Mutations in an antibody Fv modelled against a TOBE domain-containing protein

The target was a TOBE domain-containing protein from Cyanophyceae.

Target sequence (residues cited without a prefix): MNLLTLRCEQQAALFAHLRLPLPKAMGDPREVVLGIRPEHLCLLEKEDAQGVRGTVDLVENLGMSRLLRIKVEGYDLRLRMLLPADQPWSGEAVIFGVPRDRLHWFDSQTQVRWG

Starting Fv (heavy chain H: and light chain L:, each numbered sequentially): VH: QVQLQQSGAELVKPGASVKISCKASGVTFTDDSINWVKQRPGKGLEWIGQIIPRSGKTNYNGKFKGKATLTADKSSSTAYMQLSSLSSEDSAVYFCARPHRSSDNRLEMYWGQGTSVTVSS VL: DIQMTQTTSSLSASLGDRVTISCRASQDTYDMLNWYQQKPDGTVKLLIYYADDLKSGVPSRFSGSGSGTDYSLTISNLEQEDIATYFCQQMDKLPLTFGGGTKLEIK

Predicted complex (target, then binder):
Amino acid sequence: MNLLTLRCEQQAALFAHLRLPLPKAMGDPREVVLGIRPEHLCLLEKEDAQGVRGTVDLVENLGMSRLLRIKVEGYDLRLRMLLPADQPWSGEAVIFGVPRDRLHWFDSQTQVRWG
Amino acid sequence: QVQLQQSGAELVKPGASVKISCKASGVTFTDDSINWVKQRPGKGLEWIGQIIPRSGKTNYNGKFKGKATLTADKSSSTAYMQLSSLSSEDSAVYFCARPHRSSDNRLEMYWGQGTSVTVSS
Amino acid sequence: DIQMTQTTSSLSASLGDRVTISCRASQDTYDMLNWYQQKPDGTVKLLIYYADDLKSGVPSRFSGSGSGTDYSLTISNLEQEDIATYFCQQMDKLPLTFGGGTKLEIK
């Protein structure tokens, strides 16, 4: 799982240029840990306002799948994405989506999960 | 260099109280929780609770509620744990521990050296 | 409460061996799981965080794996300094809980 420490503003976590709404139960914290599984990230084929640009700086072949390590453009964020071995992909530049219904949220102070 | 320096060993009588200190250096004291852990001889580790120094909020393991009281002094960067109504079951080594998270998603966990408490009849 | 179980309480191995220490949670911990080493002198340090991430300065012969409820710590090419007790800890839900520990001894 990607476990990312993110700043928060006005009940949203800042993930690159995106503002990801927090669960209401968390209130309005200054910081959160976001969990997202590598297999729940997805490549986007074209520009999208909700898409995030990154550069692939490592590829691991796992046989039936490939694990990509991605550096987010313009931000100090790195994460892993899992692609099926048969999914076409080439080059270093990628655009990926962050599905809102697959996110997990952890309190950065207590380290306890909220959702 | 991050350090958690705990107070020295304690020899105490049953029914008394003891207060153990944990001084943090090399970190911003208020940025993360201070956790406390008990280890009895030949037993595993038990989480006692945590204090969030910025707010003073505490969370206790239900087993230790009423036994342990956690406080923090921001001005001295020191966390405290008081143990009350001591019995032989309270004889243990007590640790403080503090996480540190960085923007590159690294996690550190710093541990104090431990404080031995011996409750003797 | 989330119960953490390390079924092996002690383990004996030879220098250069590969050993695996198991940890089971009573429910999914969402990879919020750490591995700690406690040396015979009582000092405790973090080895692995978030199930599989190696703490800076820890030798690469240490690795973590697993997800959900089943996690493992692997030590390859065992060295004398690895004599210690190893604990897992979940950080998903309060109270935070530890496994019972696995004491590693060299034959």

All structures and binding outcomes were computational predictions, and none was measured.

The first variant introduced L:Y50F in CDR-L2, where the tyrosine packed against L3. It was predicted to bind more weakly than the starting design, which remained the template. The model could not place the variant reliably. Only a hydroxyl had been removed, which suggested a role for that group, although the starting contacts did not reveal one.

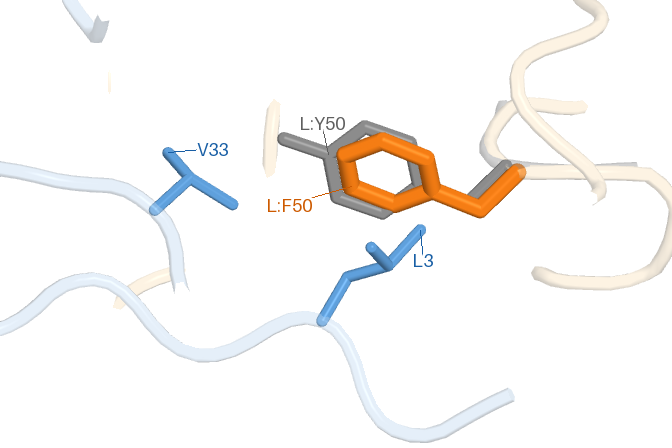
L:Y50F near L3 and V33, overlaid on the earlier pose, with the old side chain gray, the new one orange and target residues blue. Here and below, any dashes link polar atoms that lie close in one sampled model; the text counts only contacts that most of the models share.

H:R101V replaced a CDR-H3 arginine that lay against S108 and hydrogen-bonded to its backbone. The modelled interface improved, and this variant became the template. The pose shifted, with the valine packing against L3, V33 and Q111, while H:D32 gained a hydrogen bond to Q111 and H:S33 paired backbones with Q109. A compact nonpolar side chain probably suited L3 and V33 better than a long, charged one.

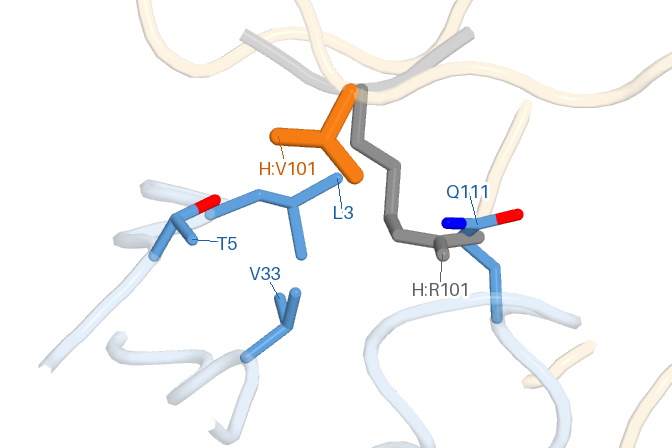
H:R101V with L3, T5, V33 and Q111, the earlier binder overlaid on the new pose.

H:R106W/L:D92E changed a CDR-H3 arginine close to the like charge of R80 and a CDR-L3 aspartate salt-bridged to R113. The variant was far less likely to bind, by the model, and was discarded. No dependable pose emerged. The bulky tryptophan or the longer acid could have disturbed the fit, but their effects were not separable.

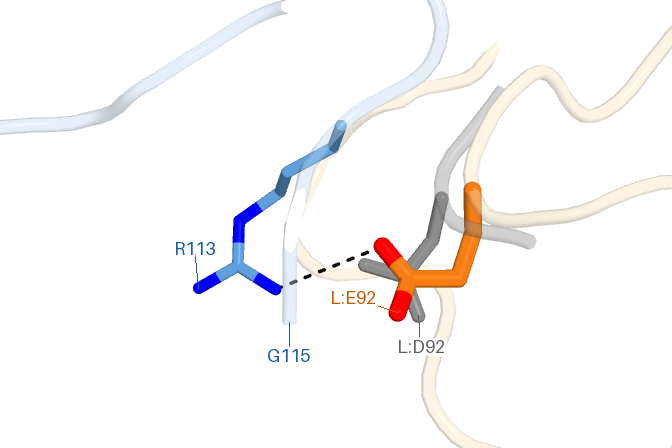
L:D92E beside R113 and G115.

In CDR-H1, H:S33Y replaced the serine that paired backbones with Q109 and packed against T110. This variant underperformed severely in silico and was dropped. Its placement was uncertain, plausibly because an aromatic ring had no room where the backbones approached so closely.

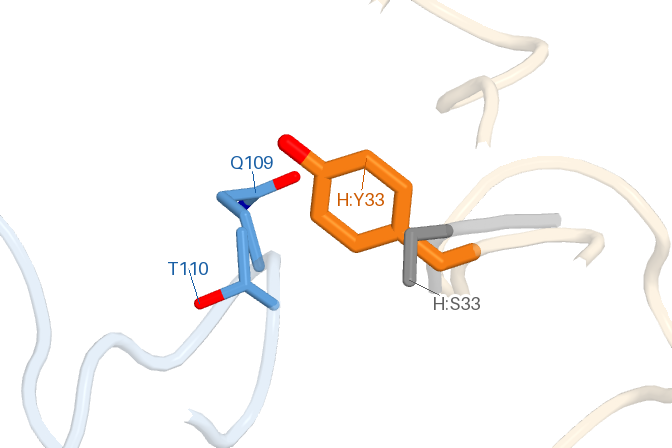
H:S33Y beside Q109 and T110.

H:R106W/L:Y50I again altered the arginine near R80, together with L:Y50. In this template the tyrosine packed against L3 and F106, hydrogen-bonded to the Q111 backbone and bonded to R37 through its own backbone. The modelled interface deteriorated, and the template was kept. The tryptophan only grazed R80, and the isoleucine packed against M1 and L3 without either hydrogen bond. Loss of the tyrosine may have contributed, though it was not isolated here.

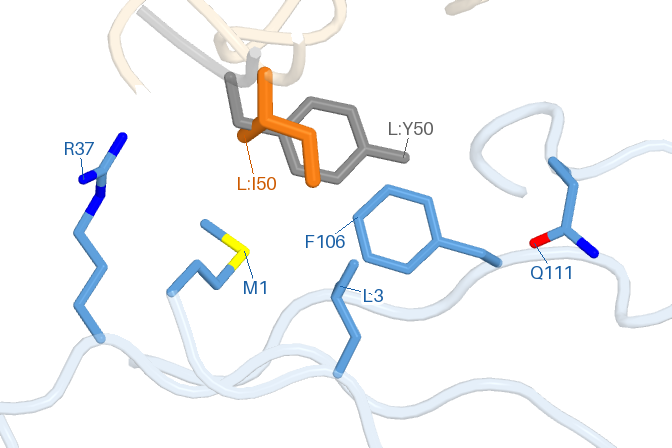
L:Y50I with M1, L3, R37, F106 and Q111.

L:Y50N placed a small polar residue at the same site, removing the ring that contacted L3 and F106. Predicted binding was weaker, so the mutation was not retained. The asparagine made only marginal contact with M1 and L3, and new packing by L:M32 and L:Y49 did not compensate. Taken with the phenylalanine and isoleucine variants, this suggested that the site favored a ring and a hydroxyl together.

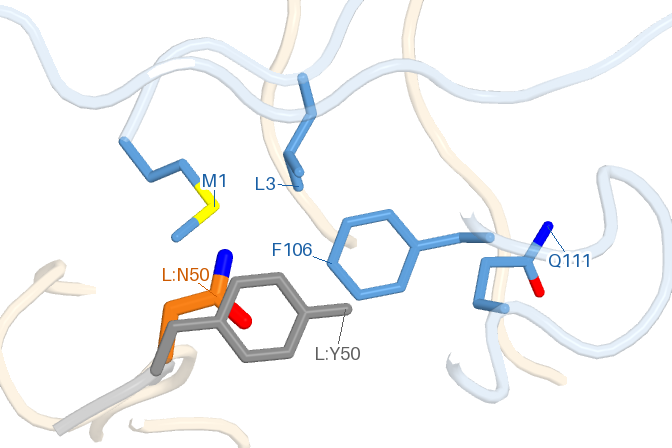
L:Y50N with M1, L3, F106 and Q111.

L:A51P/L:M91F changed a CDR-L2 alanine with no persistent target contact and a CDR-L3 methionine that packed against Q111 and paired backbones with R113. The variant underperformed in silico and was set aside. The proline scarcely reached R37, and the phenylalanine only brushed Q111, V112 and R113. H:S33 and H:Q50 gained hydrogen bonds, but the H:S33 pairing with Q109 was lost. Either a stiffer loop or a bulkier side chain might have unsettled the fit.

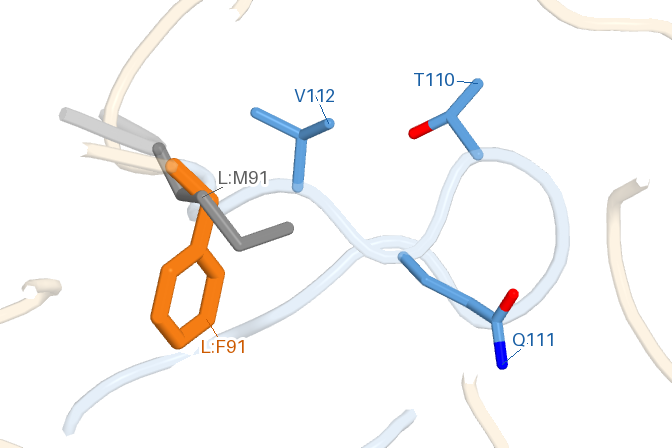
L:M91F near T110, Q111 and V112.

H:I52F/L:A51P combined that alanine mutation with replacement of a CDR-H2 isoleucine resting on Q109 and T110. It was predicted to bind much more weakly, leaving the template unchanged. The model found no reliable arrangement. Because the preceding proline variant had kept a pose, crowding by the phenylalanine was a reasonable but unproven explanation.

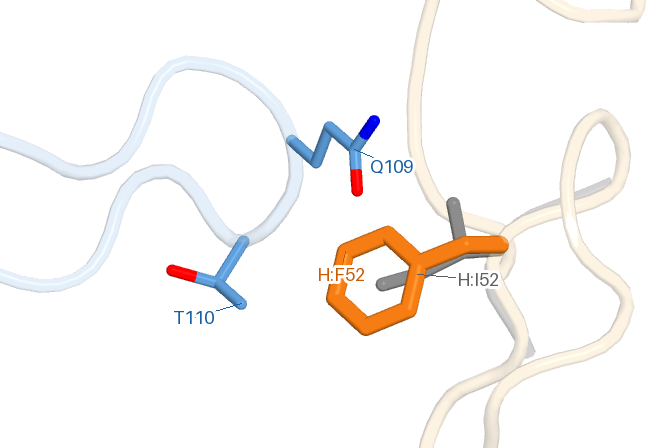
H:I52F beside Q109 and T110.

L:M32Y/L:D53S changed a CDR-L1 methionine packed against H104, F106 and R113, and a CDR-L2 aspartate that contacted M1 and hydrogen-bonded to its backbone. The modelled interface improved greatly, and both mutations entered the template. The tyrosine packed against F106, Q111, V112 and R113 and hydrogen-bonded to the Q111 backbone. The serine kept the bond to M1, while L:Y49 gained a hydrogen bond to the M1 backbone and H:N105 to that of L3. Combined ring packing and hydrogen bonding offered a plausible explanation, but neither mutation was tested alone.

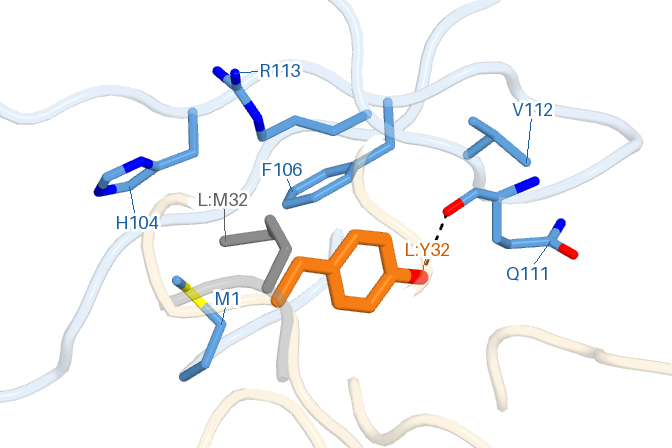
L:M32Y with M1, H104, F106, Q111, V112 and R113.

H:D32G/L:K55A removed a CDR-H1 aspartate hydrogen-bonded to Q111 and a CDR-L2 lysine that made no lasting contact. This variant was predicted to bind more tightly and became the template. The glycine lay at the fringe of S108 and Q109, and the alanine stayed off the target. H:Q50 gained a hydrogen bond to the T110 backbone and H:N105 gained contacts with N2 and R80, while some packing on T110 and Q111 was lost. The benefit appeared indirect, perhaps arising from greater loop freedom or from removal of a positive charge when binding an arginine-rich site.

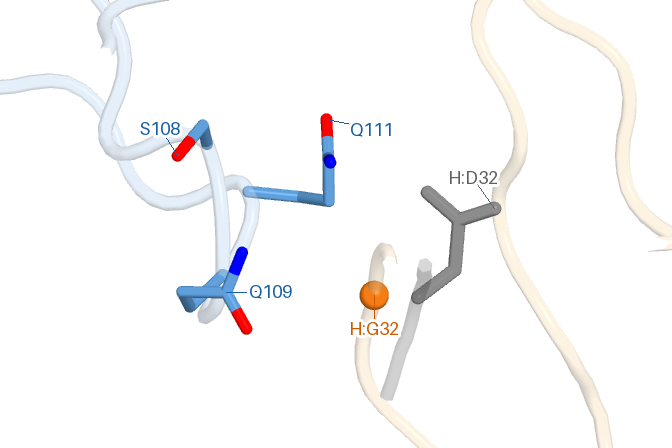
H:D32G near S108, Q109 and Q111.

H:R106K/L:D31E altered the arginine, now packed against R80, and a CDR-L1 aspartate salt-bridged to R37. Predicted binding was essentially unchanged, and the template stood. The lysine remained near R80 and the glutamate kept the salt bridge, although the H:N105 bond to R80 and H:L107 packing on L3 disappeared. Conserving both charges probably limited the effect.

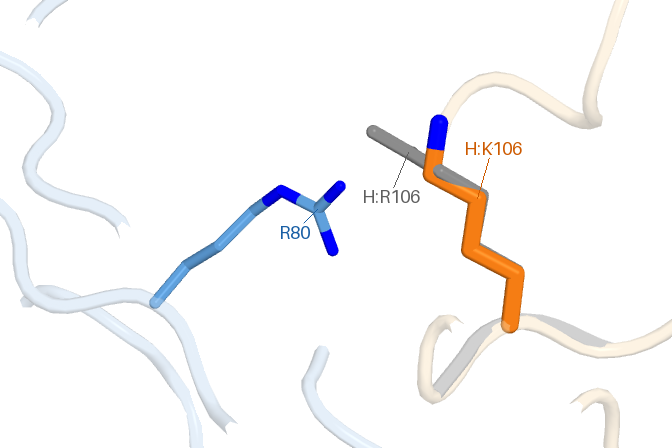
H:R106K beside R80.

H:N105Y replaced a CDR-H3 asparagine that packed against N2, paired backbones with L3, hydrogen-bonded to the L3 and R78 backbones, and bonded to R80 through its own backbone. The modelled interface deteriorated sharply, and the mutation was rejected. The tyrosine kept the backbone pairing and the R78 bond and packed against L4 and R78, but lost the side-chain bond to L3 and the bond to R80. Neighboring H:R106 and H:L107 also lost packing. Aromatic contact apparently could not replace the small amide's bridging of target strands.

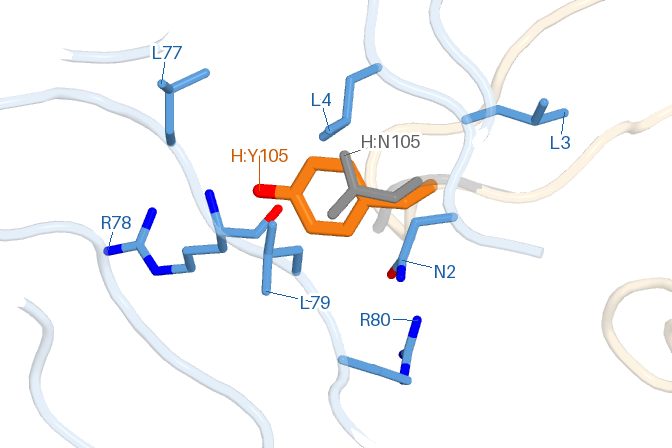
H:N105Y with N2, L3, L4, R78 and R80.

In CDR-H2, H:I52V/H:S55N changed the isoleucine resting on Q109 and a serine with no consistent contact. The variant performed comparably in silico and was not adopted. The valine still packed against Q109, and the asparagine did not engage the target. H:S33 gained a hydrogen bond to the Q109 backbone as H:Q50 lost its bond to T110, a trade that may have balanced out.

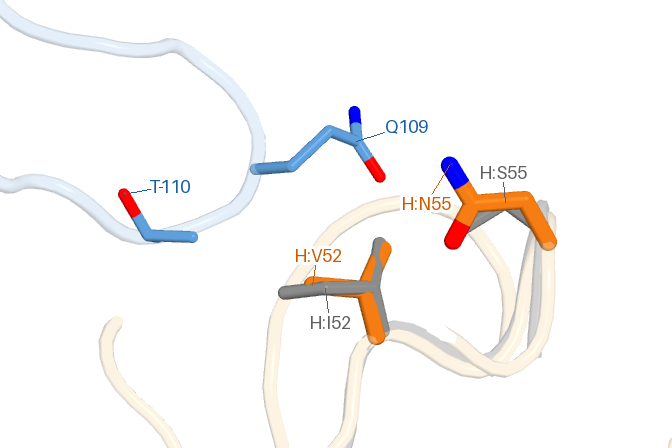
H:I52V/H:S55N near Q109 and T110.

H:I52V/L:D31E combined the mutations at the residues contacting Q109 and R37. By the model, it was about as likely to bind as the template, which was retained. The packing and salt bridge both persisted, and the same hydrogen-bond trade between H:S33 and H:Q50 recurred. Both sites seemed to tolerate a small change in length when their chemistry was preserved.

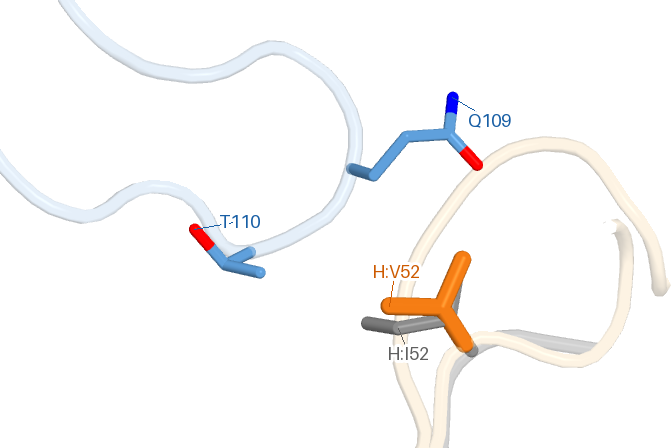
H:I52V beside Q109 and T110.

H:N105D/H:R106S changed the asparagine bonded to L3, R78 and R80 and the adjacent arginine lying against R80. The variant was predicted to bind far more weakly and was discarded. The aspartate merely packed against L3, and the serine hardly reached that residue. L:Y32 exchanged its Q111 contacts for a hydrogen bond to the W105 backbone. Removing the like charge near R80 did not rescue the variant, possibly because aspartate cannot donate the side-chain hydrogen bonds that asparagine can.

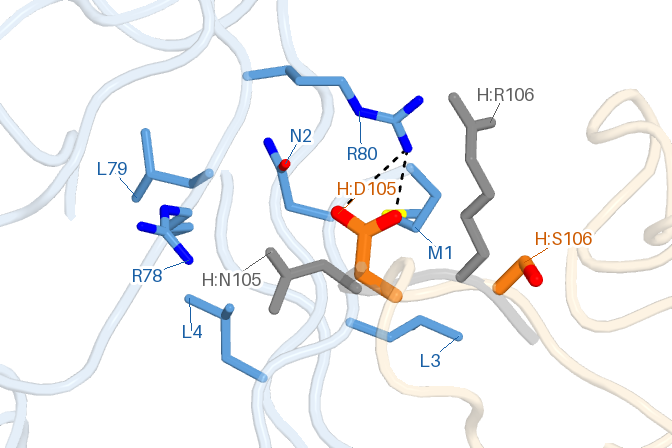
H:N105D/H:R106S with N2, L3, L4, R78 and R80.

H:R54S/H:P99Y replaced a CDR-H2 arginine in slight contact with E31 and Q109 and a CDR-H3 proline packed against Q111. It was less likely to bind, by the model, and the template was kept. The serine skimmed Q109 and the tyrosine still packed against Q111, but H:S33 lost its backbone pairing and H:N105 lost its N2 and R80 contacts. Replacing the proline may have reshaped the loop, although a contribution from H:R54S could not be excluded.

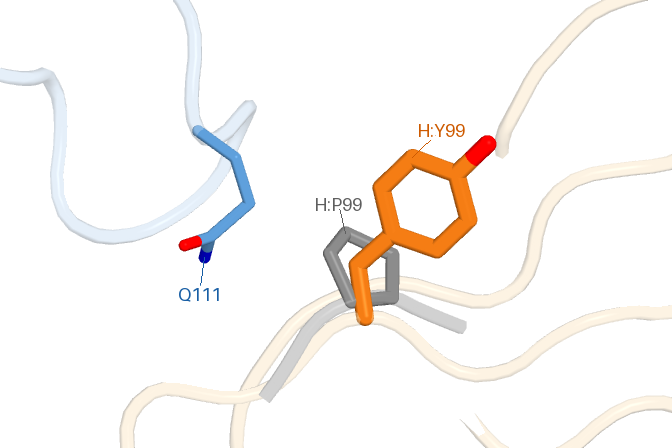
H:P99Y beside Q111.

H:N105R put an arginine in place of the asparagine linking N2, L3, R78 and R80. The variant underperformed by a wide margin in silico and was not carried forward. It yielded no trustworthy pose. The long cationic side chain probably could not reproduce the amide's hydrogen bonds and may have been repelled by R78 and R80.

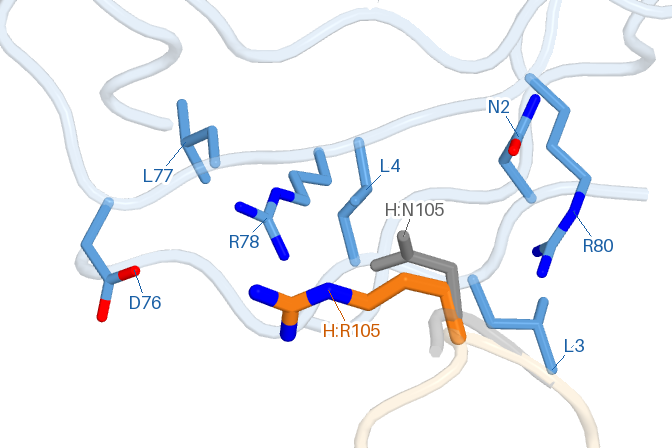
H:N105R with N2, L3, L4, D76, R78 and R80.

The best design carried H:D32G/H:R101V/L:M32Y/L:D53S/L:K55A. Its interface was modelled with confidence, and it was predicted to bind much more tightly than the starting Fv.

Final sequence: VH: QVQLQQSGAELVKPGASVKISCKASGVTFTDGSINWVKQRPGKGLEWIGQIIPRSGKTNYNGKFKGKATLTADKSSSTAYMQLSSLSSEDSAVYFCARPHVSSDNRLEMYWGQGTSVTVSS VL: DIQMTQTTSSLSASLGDRVTISCRASQDTYDYLNWYQQKPDGTVKLLIYYADSLASGVPSRFSGSGSGTDYSLTISNLEQEDIATYFCQQMDKLPLTFGGGTKLEIK

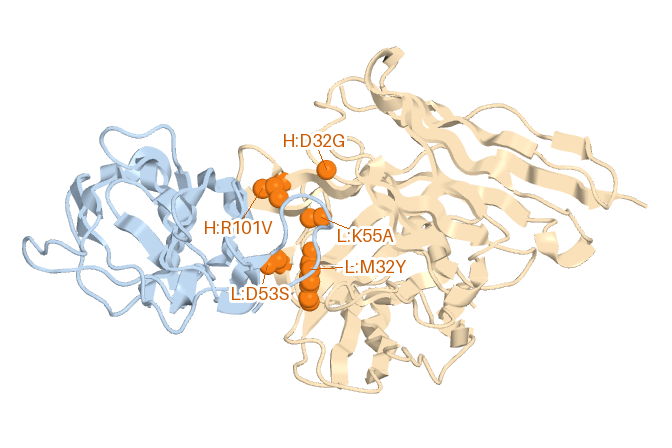
The final complex, with the target pale blue, the binder pale orange and the side chains that differ from the start shown as orange spheres.

Overall, the predictions favored a compact nonpolar residue at H:101 against L3 and V33, and asparagine at H:105 to bridge the L3 and R78 backbones. They favored tyrosine at L:50, which finally contacted M1, R37, H104 and F106, and tyrosine at L:32 against F106 and Q111 to R113, though the latter's gain was seen only together with L:D53S. Beside Q109 and T110, serine suited H:33, and either isoleucine or valine suited H:52. Acidic residues met the target's arginines, with L:D31 and L:D52 at R37, L:D92 at R113 and H:D104 at R80, although their necessity was not tested individually. The predictions disfavored aromatic bulk at H:33 and probably H:52, every tested replacement of L:Y50 or H:N105, and, less certainly, the paired changes involving L:A51, L:M91, L:D92 or H:P99.